Biochemist: The target is acylphosphatase from Marinobacter nauticus, with this sequence: MTINRWHLLVSGKVQGVYYRASTEQKARELGLTGWVRNLPDGRVEIVAEGEPLQLKALHEWCHEGPERAVVDEVAAQELPATQEFTDFRTTH

The starting binder is a nanobody: EVKLVESGGGLVQPGGSLRLSCAASGSISSSIIMGWYRQTPGKQRDLVADILLHGFKDYGDSVKGRFTISRDNTKNTVYLQMNSLKPEDTAVYYCYGFSRSLRGYWGQGTQVTVSS

Modelled complex:
Amino acid sequence: MTINRWHLLVSGKVQGVYYRASTEQKARELGLTGWVRNLPDGRVEIVAEGEPLQLKALHEWCHEGPERAVVDEVAAQELPATQEFTDFRTTH
Amino acid sequence: EVKLVESGGGLVQPGGSLRLSCAASGSISSSIIMGWYRQTPGKQRDLVADILLHGFKDYGDSVKGRFTISRDNTKNTVYLQMNSLKPEDTAVYYCYGFSRSLRGYWGQGTQVTVSS
Repeated sequence: MTINRWHLLVSGKVQGVYYRASTEQKARELGLTGWVRNLPDGRVEIVAEGEPLQLKALHEWCHEGPERAVVDEVAAQELPATQEFTDFRTTH
Repeated sequence: EVKLVESGGGLVQPGGSLRLSCAASGSISSSIIMGWYRQTPGKQRDLVADILLHGFKDYGDSVKGRFTISRDNTKNTVYLQMNSLKPEDTAVYYCYGFSRSLRGYWGQGTQVTVSS
């Protein structure tokens, strides 16, 4: 079993549209751990750990987001896995 | 039910090219990831390339710069253009899809042989 870590930055109309809550729900559905937060510059930041296919599925979902979101860009970067997380949570 | 059918395999000389196709029966938009794995006898299947619904692509290290993956959602088809083929590219190539319902699907495989 391979555990990977991805850092995602989501741009667009993505704050104030339930993006964080929807991300938390989707990540848990996929069995991923990590967190999601709003950034002061208006982006949403995600760190997720889990299996490669589930991470790719989260990445694809991020381009859609919840119904009210308008996603302009999803920037993704693979990082070394730390396995520090036990759940997926919204943070600040 | 999604059924994946590969075509385009065969025998080719080193330095040659092949184009693999994989047609999906049913809606290809339900497959959020599509791609190709390959397997030599006695080894695990290795990622060759995959492509997300929105066009993001991933390649195995040994094929970067030589292989190109693409998808045509209107034809429910994914393609693998293989250039500058080497004997080590010899393998059975399997089409793979991963659905929105979190289920993986495999094709039956097509043989690619690179030999003088």

Where does it sit?

Structural biologist: On a mostly helical surface that includes target Lys26, Leu30, Leu53, Lys56, Ala57, His59 and Glu60, with Trp6 and Ala76 on strands. Numbering is sequential along each chain, not an antibody scheme. Structures and outcomes alike are computed, so every verdict rests on prediction rather than experiment.

Biochemist: What happens with aspartate in place of binder Ile33?

Structural biologist: This CDR1 isoleucine rests against target Leu53 and Lys56. The mutant is predicted to bind far more weakly and has no reliable pose. Burying a charge against leucine is probably costly.

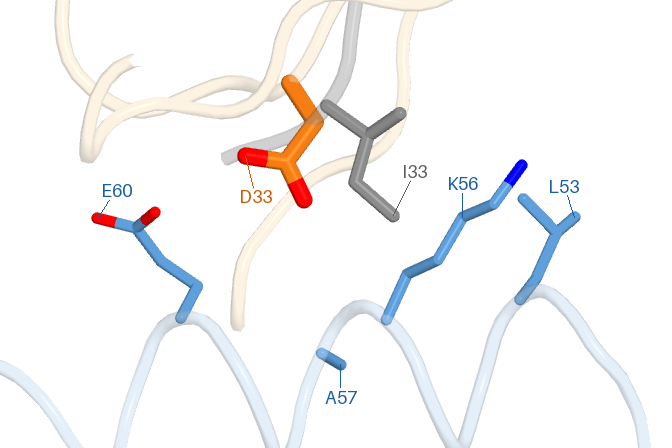
Aspartate in place of Ile33, overlaid on the earlier pose near target Leu53 and Lys56, with the old side chain gray, the new orange and target residues blue. Only one of the repeated predictions is pictured each time, with dashes for its possible hydrogen bonds; the text counts only contacts that most of the models share.

Biochemist: And leucine in place of binder Ile32?

Structural biologist: Ile32, also in CDR1, touches target Ala57 and Glu60. Leucine is predicted to impair binding. Its placement is uncertain, but since both are hydrophobic, shape probably matters.

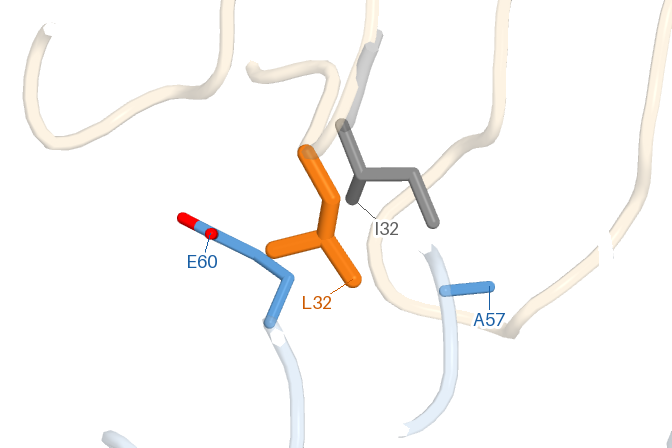
Leucine in place of Ile32, beside target Ala57 and Glu60.

Biochemist: What about valine in place of binder Leu52?

Structural biologist: That CDR2 leucine lies against target Lys56, His59 and Glu60. The mutant is a poorer predicted binder, without a dependable pose. Valine may surrender packing while offering nothing in return.

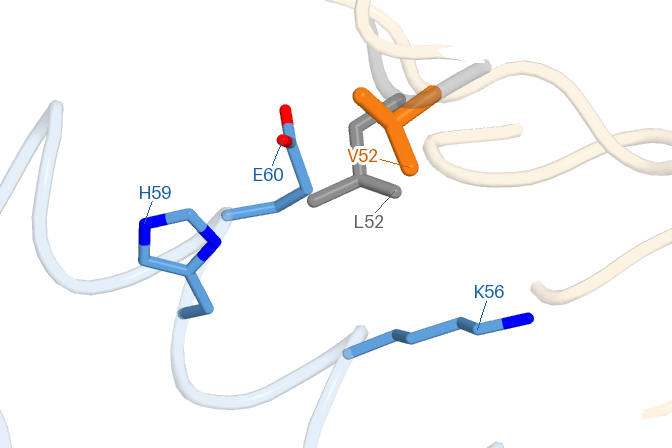
Valine in place of Leu52, near target Lys56, His59 and Glu60.

Biochemist: Suppose the binder has methionine in place of both Ile32 and Phe56, and asparagine in place of Asp58.

Structural biologist: Ile32 meets target Ala57 and Glu60; in CDR2, Phe56 touches target His59 and Asp58 forms a salt bridge with target Lys56. The combination is predicted to destabilize the complex greatly. No clear pose emerges, and lost packing or lost charge could each contribute.

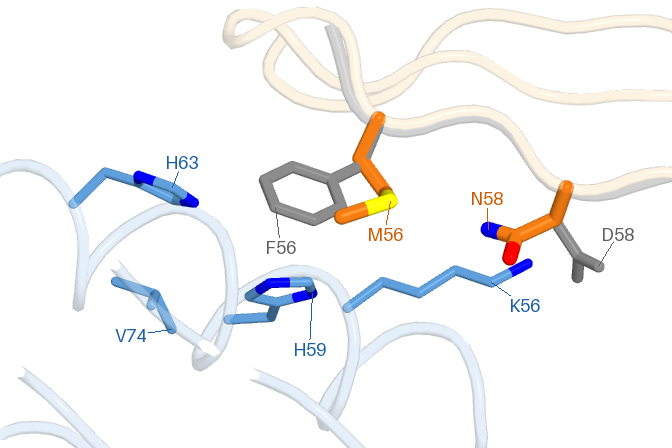
Methionine in place of Phe56 and asparagine in place of Asp58, overlaid on the earlier pose near target Lys56 and His59.

Biochemist: And serine in place of binder Leu52?

Structural biologist: This removes the leucine lying against target Lys56, His59 and Glu60. The mutant is predicted to bind more tightly and becomes the working design. Serine hydrogen-bonds to target Glu60, although binder Leu53 loses its backbone bond to that residue. A small hydroxyl probably suits the carboxylate better than leucine or valine does.

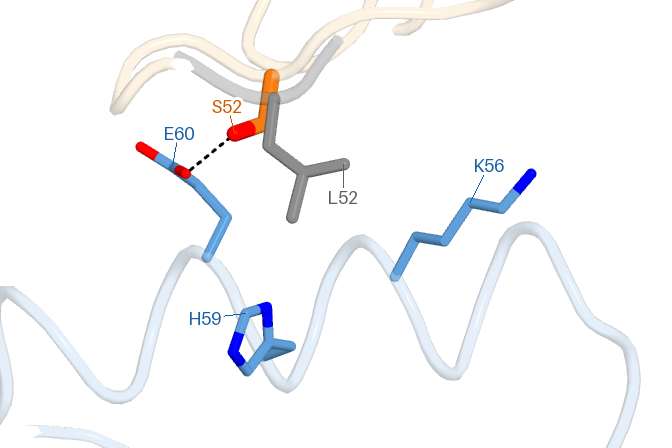
Serine in place of Leu52, near target Lys56, His59 and Glu60.

Biochemist: What does alanine in place of that Ser52 do?

Structural biologist: It deletes the hydroxyl bonded to target Glu60, and is predicted to be deleterious. Alanine still touches the glutamate, suggesting that the hydrogen bond matters beyond small size.

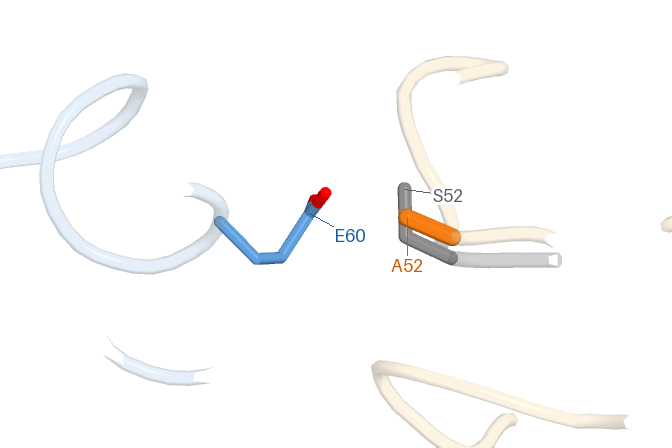
Alanine in place of Ser52, beside target Glu60.

Biochemist: How about phenylalanine in place of binder Ile28, glycine in place of Ser101 and leucine in place of Gly104?

Structural biologist: The first is in CDR1, the others in CDR3, and none consistently touches the target. Together the replacements are predicted to impair binding. Binder Leu104, Tyr37 and Trp106 gain contact with target Leu53, and binder Phe98 with target Gln54, but binder Phe56 leaves target Trp6 and His59. Perhaps the nanobody shifts, sacrificing more than it gains.

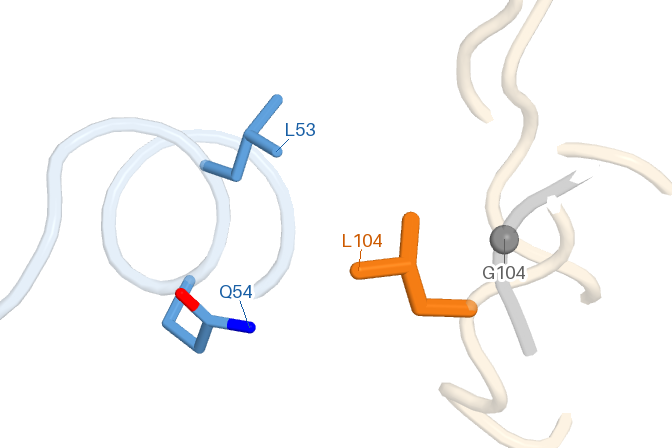
Leucine in place of Gly104, near target Leu53 and Gln54.

Biochemist: And asparagine in place of binder Ser52, lysine in place of Asp58 and histidine in place of Arg100?

Structural biologist: Ser52 bonds to target Glu60, while Asp58 and CDR3's Arg100 form salt bridges with target Lys56 and Glu64, respectively. This is a far poorer predicted binder, with no trustworthy pose. Lysine facing lysine could repel, but three polar interactions are altered at once.

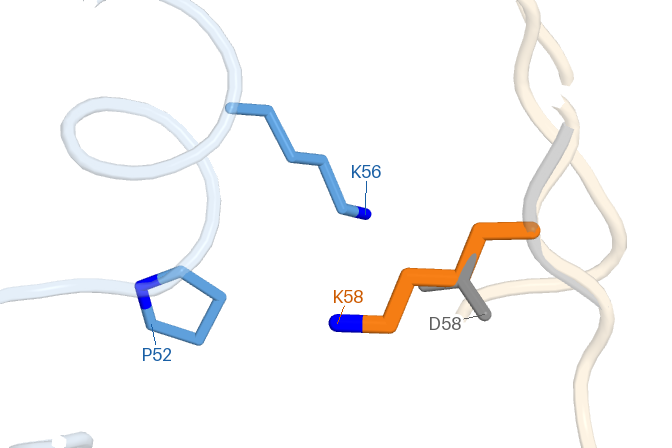
Lysine in place of Asp58, overlaid on the earlier pose near target Pro52 and Lys56.

Biochemist: What of histidine in place of binder Ile33, with lysine in place of both Leu53 and His54?

Structural biologist: Ile33 contacts target Leu53, Lys56 and Ala57. In CDR2, the binder's own Leu53 grazes target Glu60, while His54 makes backbone and side-chain hydrogen bonds to that glutamate and touches target His63. Predicted binding is much weaker, and the pose is unresolved. Added positive charge near the glutamate apparently cannot substitute for those specific contacts.

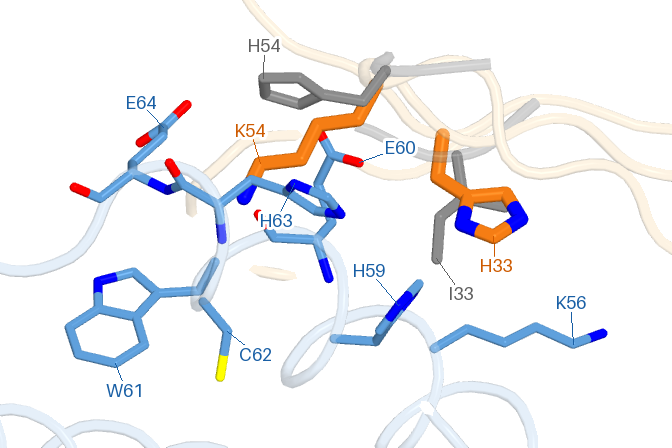
Histidine in place of Ile33 and lysine in place of His54, overlaid on the earlier pose near target Lys56, Glu60 and His63.

Biochemist: And serine in place of binder Leu53?

Structural biologist: The leucine only brushes target Glu60. The replacement is predicted to destabilize the complex. Serine gains a hydrogen bond to that glutamate, but binder His54 loses its backbone bond there, plausibly an unfavorable exchange.

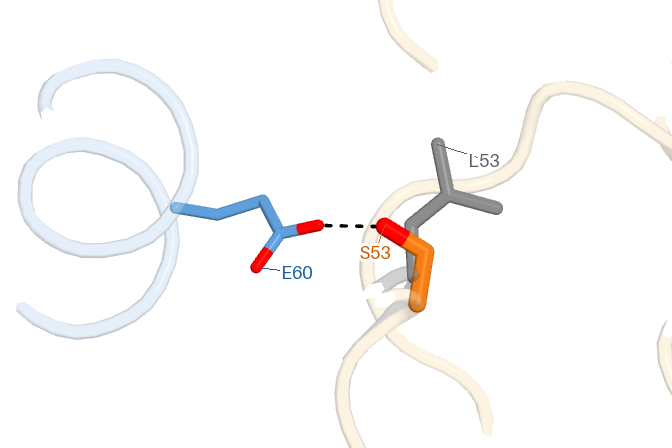
Serine in place of binder Leu53, beside target Glu60.

Biochemist: Consider valine in place of binder Ile32, glycine in place of Asp58 and asparagine in place of Leu102.

Structural biologist: Ile32 touches target Ala57, Asp58 pairs with target Lys56, and CDR3's Leu102 rests on target Glu29 and Leu30. The set is predicted to be neutral and is not kept. Valine meets target Glu60, the salt bridge disappears, and asparagine bonds to target Lys26 while touching Leu30. Binder Phe56, Phe98 and Arg100 gain contacts with target Lys56, Leu30 and Lys26, respectively. Gains and losses may cancel.

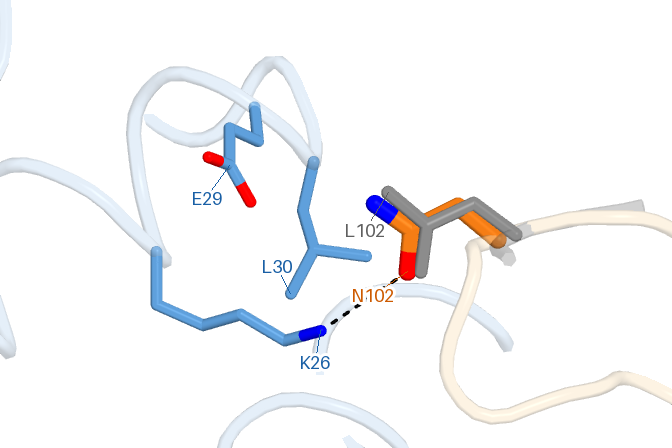
Asparagine in place of Leu102, near target Lys26, Glu29 and Leu30.

Biochemist: What about glycine in place of binder Asp50?

Structural biologist: This CDR2 aspartate also forms a salt bridge with target Lys56. The mutant is predicted to bind far more weakly and cannot be placed reliably. Losing the charge pair is the likely cause, though glycine may also loosen the backbone.

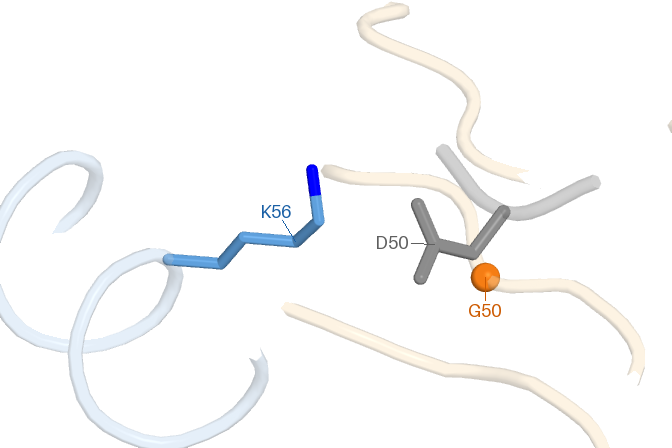
Glycine in place of Asp50, beside target Lys56.

Biochemist: And valine in place of binder Ile32 on its own?

Structural biologist: Isoleucine sits against target Ala57. Shortening it is predicted to be deleterious. Valine touches target Glu60 instead, so isoleucine seems to fit the alanine better than valine or leucine does. The other two replacements in the neutral mutant probably offset this cost.

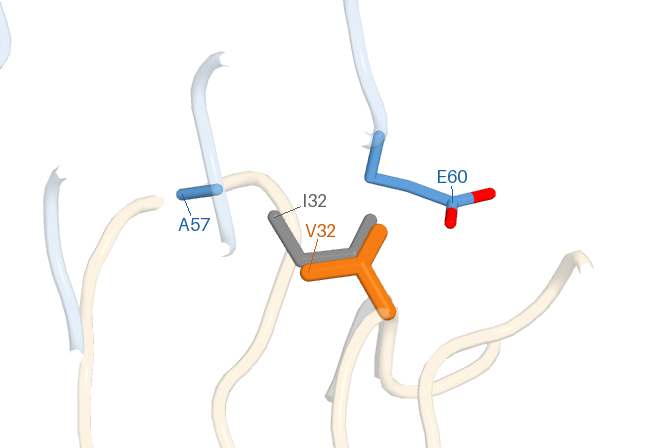
Valine in place of Ile32, near target Ala57 and Glu60.

Biochemist: What does tyrosine in place of binder Leu102 do?

Structural biologist: Leucine contacts target Glu29 and Leu30. Tyrosine is predicted to improve binding and joins Ser52 in the working design. It keeps both contacts, reaches target Ala57, and both touches and hydrogen-bonds to target Lys26. A ring with a polar tip seems well matched to this partly hydrophobic, partly charged patch.

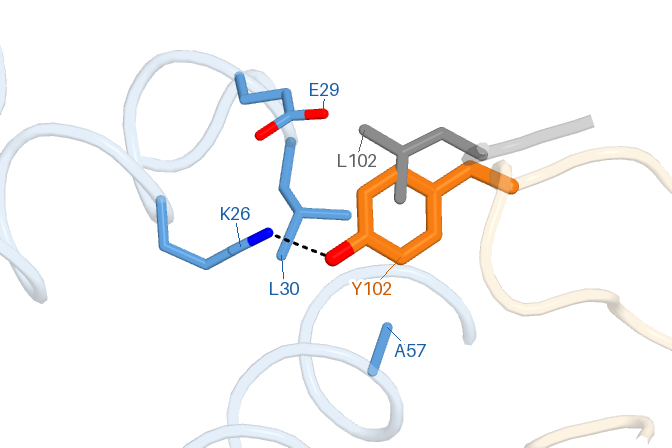
Tyrosine in place of Leu102, among target Lys26, Glu29, Leu30 and Ala57.

Biochemist: How about phenylalanine in place of binder Ser31, tryptophan in place of Phe56 and glutamate in place of Arg103?

Structural biologist: Phe56 lies against target Trp6 and His59; Ser31 in CDR1 and Arg103 in CDR3 make no lasting contact. The combination is predicted to stabilize the complex, and all three enter the working design. Tryptophan keeps both partners and adds target Ala76, while the other two still lack steady contacts. The larger ring may help, but its contribution is not isolated.

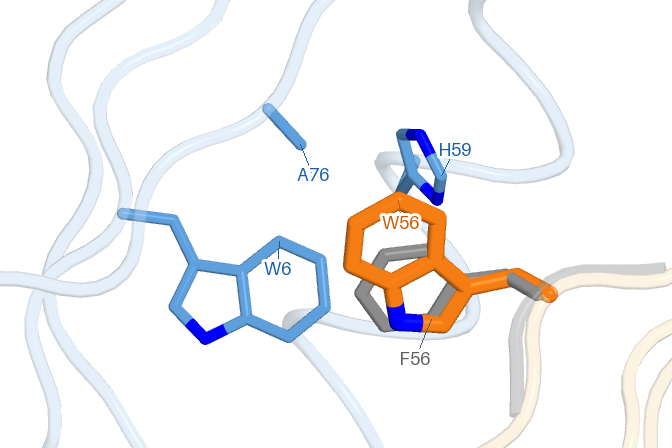
Tryptophan in place of Phe56, near target Trp6, His59 and Ala76.

Biochemist: And aspartate in place of binder Ile33, with glutamate in place of both Trp56 and Asp58?

Structural biologist: Ile33 touches target Leu53 and Lys56, Trp56 covers target Trp6, His59 and Ala76, and Asp58 pairs with target Lys56 near Glu78. The mutant is a much poorer predicted binder, lacking a credible pose. Aspartate at position 33 was already very damaging alone, so the glutamates' share is unclear.

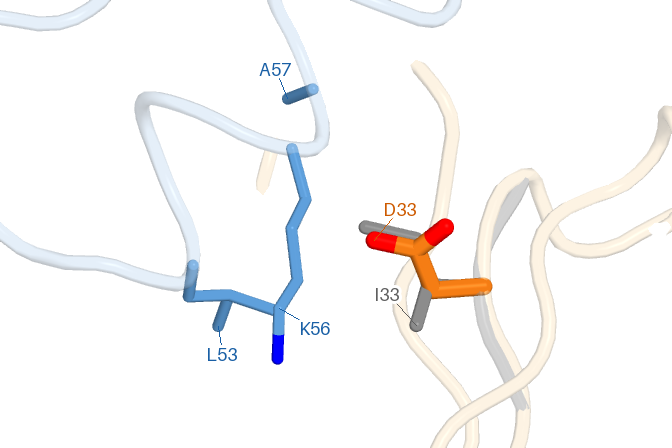
Aspartate in place of Ile33, overlaid on the earlier pose near target Leu53, Lys56 and Ala57.

Biochemist: Which design comes out best overall?

Structural biologist: The one carrying Phe31, Ser52, Trp56, Tyr102 and Glu103. It is predicted to bind far more tightly than the start, with a confidently modelled interface. Its sequence is: EVKLVESGGGLVQPGGSLRLSCAASGSISSFIIMGWYRQTPGKQRDLVADISLHGWKDYGDSVKGRFTISRDNTKNTVYLQMNSLKPEDTAVYYCYGFSRSYEGYWGQGTQVTVSS

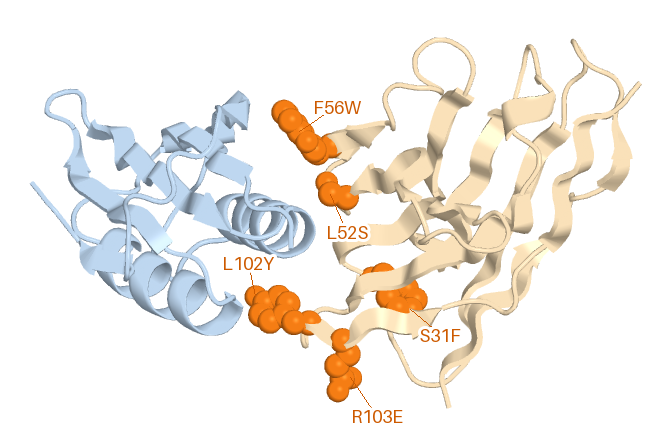
The final complex, with the target pale blue, the binder pale orange and side chains that differ from the start as orange spheres.

Biochemist: So what does this target want from a binder?

Structural biologist: The predictions favor isoleucines at binder positions 32 and 33, against target Ala57 and Leu53. They favor acidic partners for target Lys56, especially binder Asp50; losing Asp58 is tolerated in one combination. Target Glu60 is best served by hydrogen bonds from binder Ser52 and His54, and the patch around target Lys26 and Leu30 by binder Tyr102. A large aromatic at binder position 56, and Arg100 facing target Glu64, have support only from combined replacements.

They disfavor aspartate at binder position 33, reshaping Ile32, removing Asp50's charge or Ser52's hydroxyl, and adding contacts at the expense of those made by binder His54 or the ring at position 56.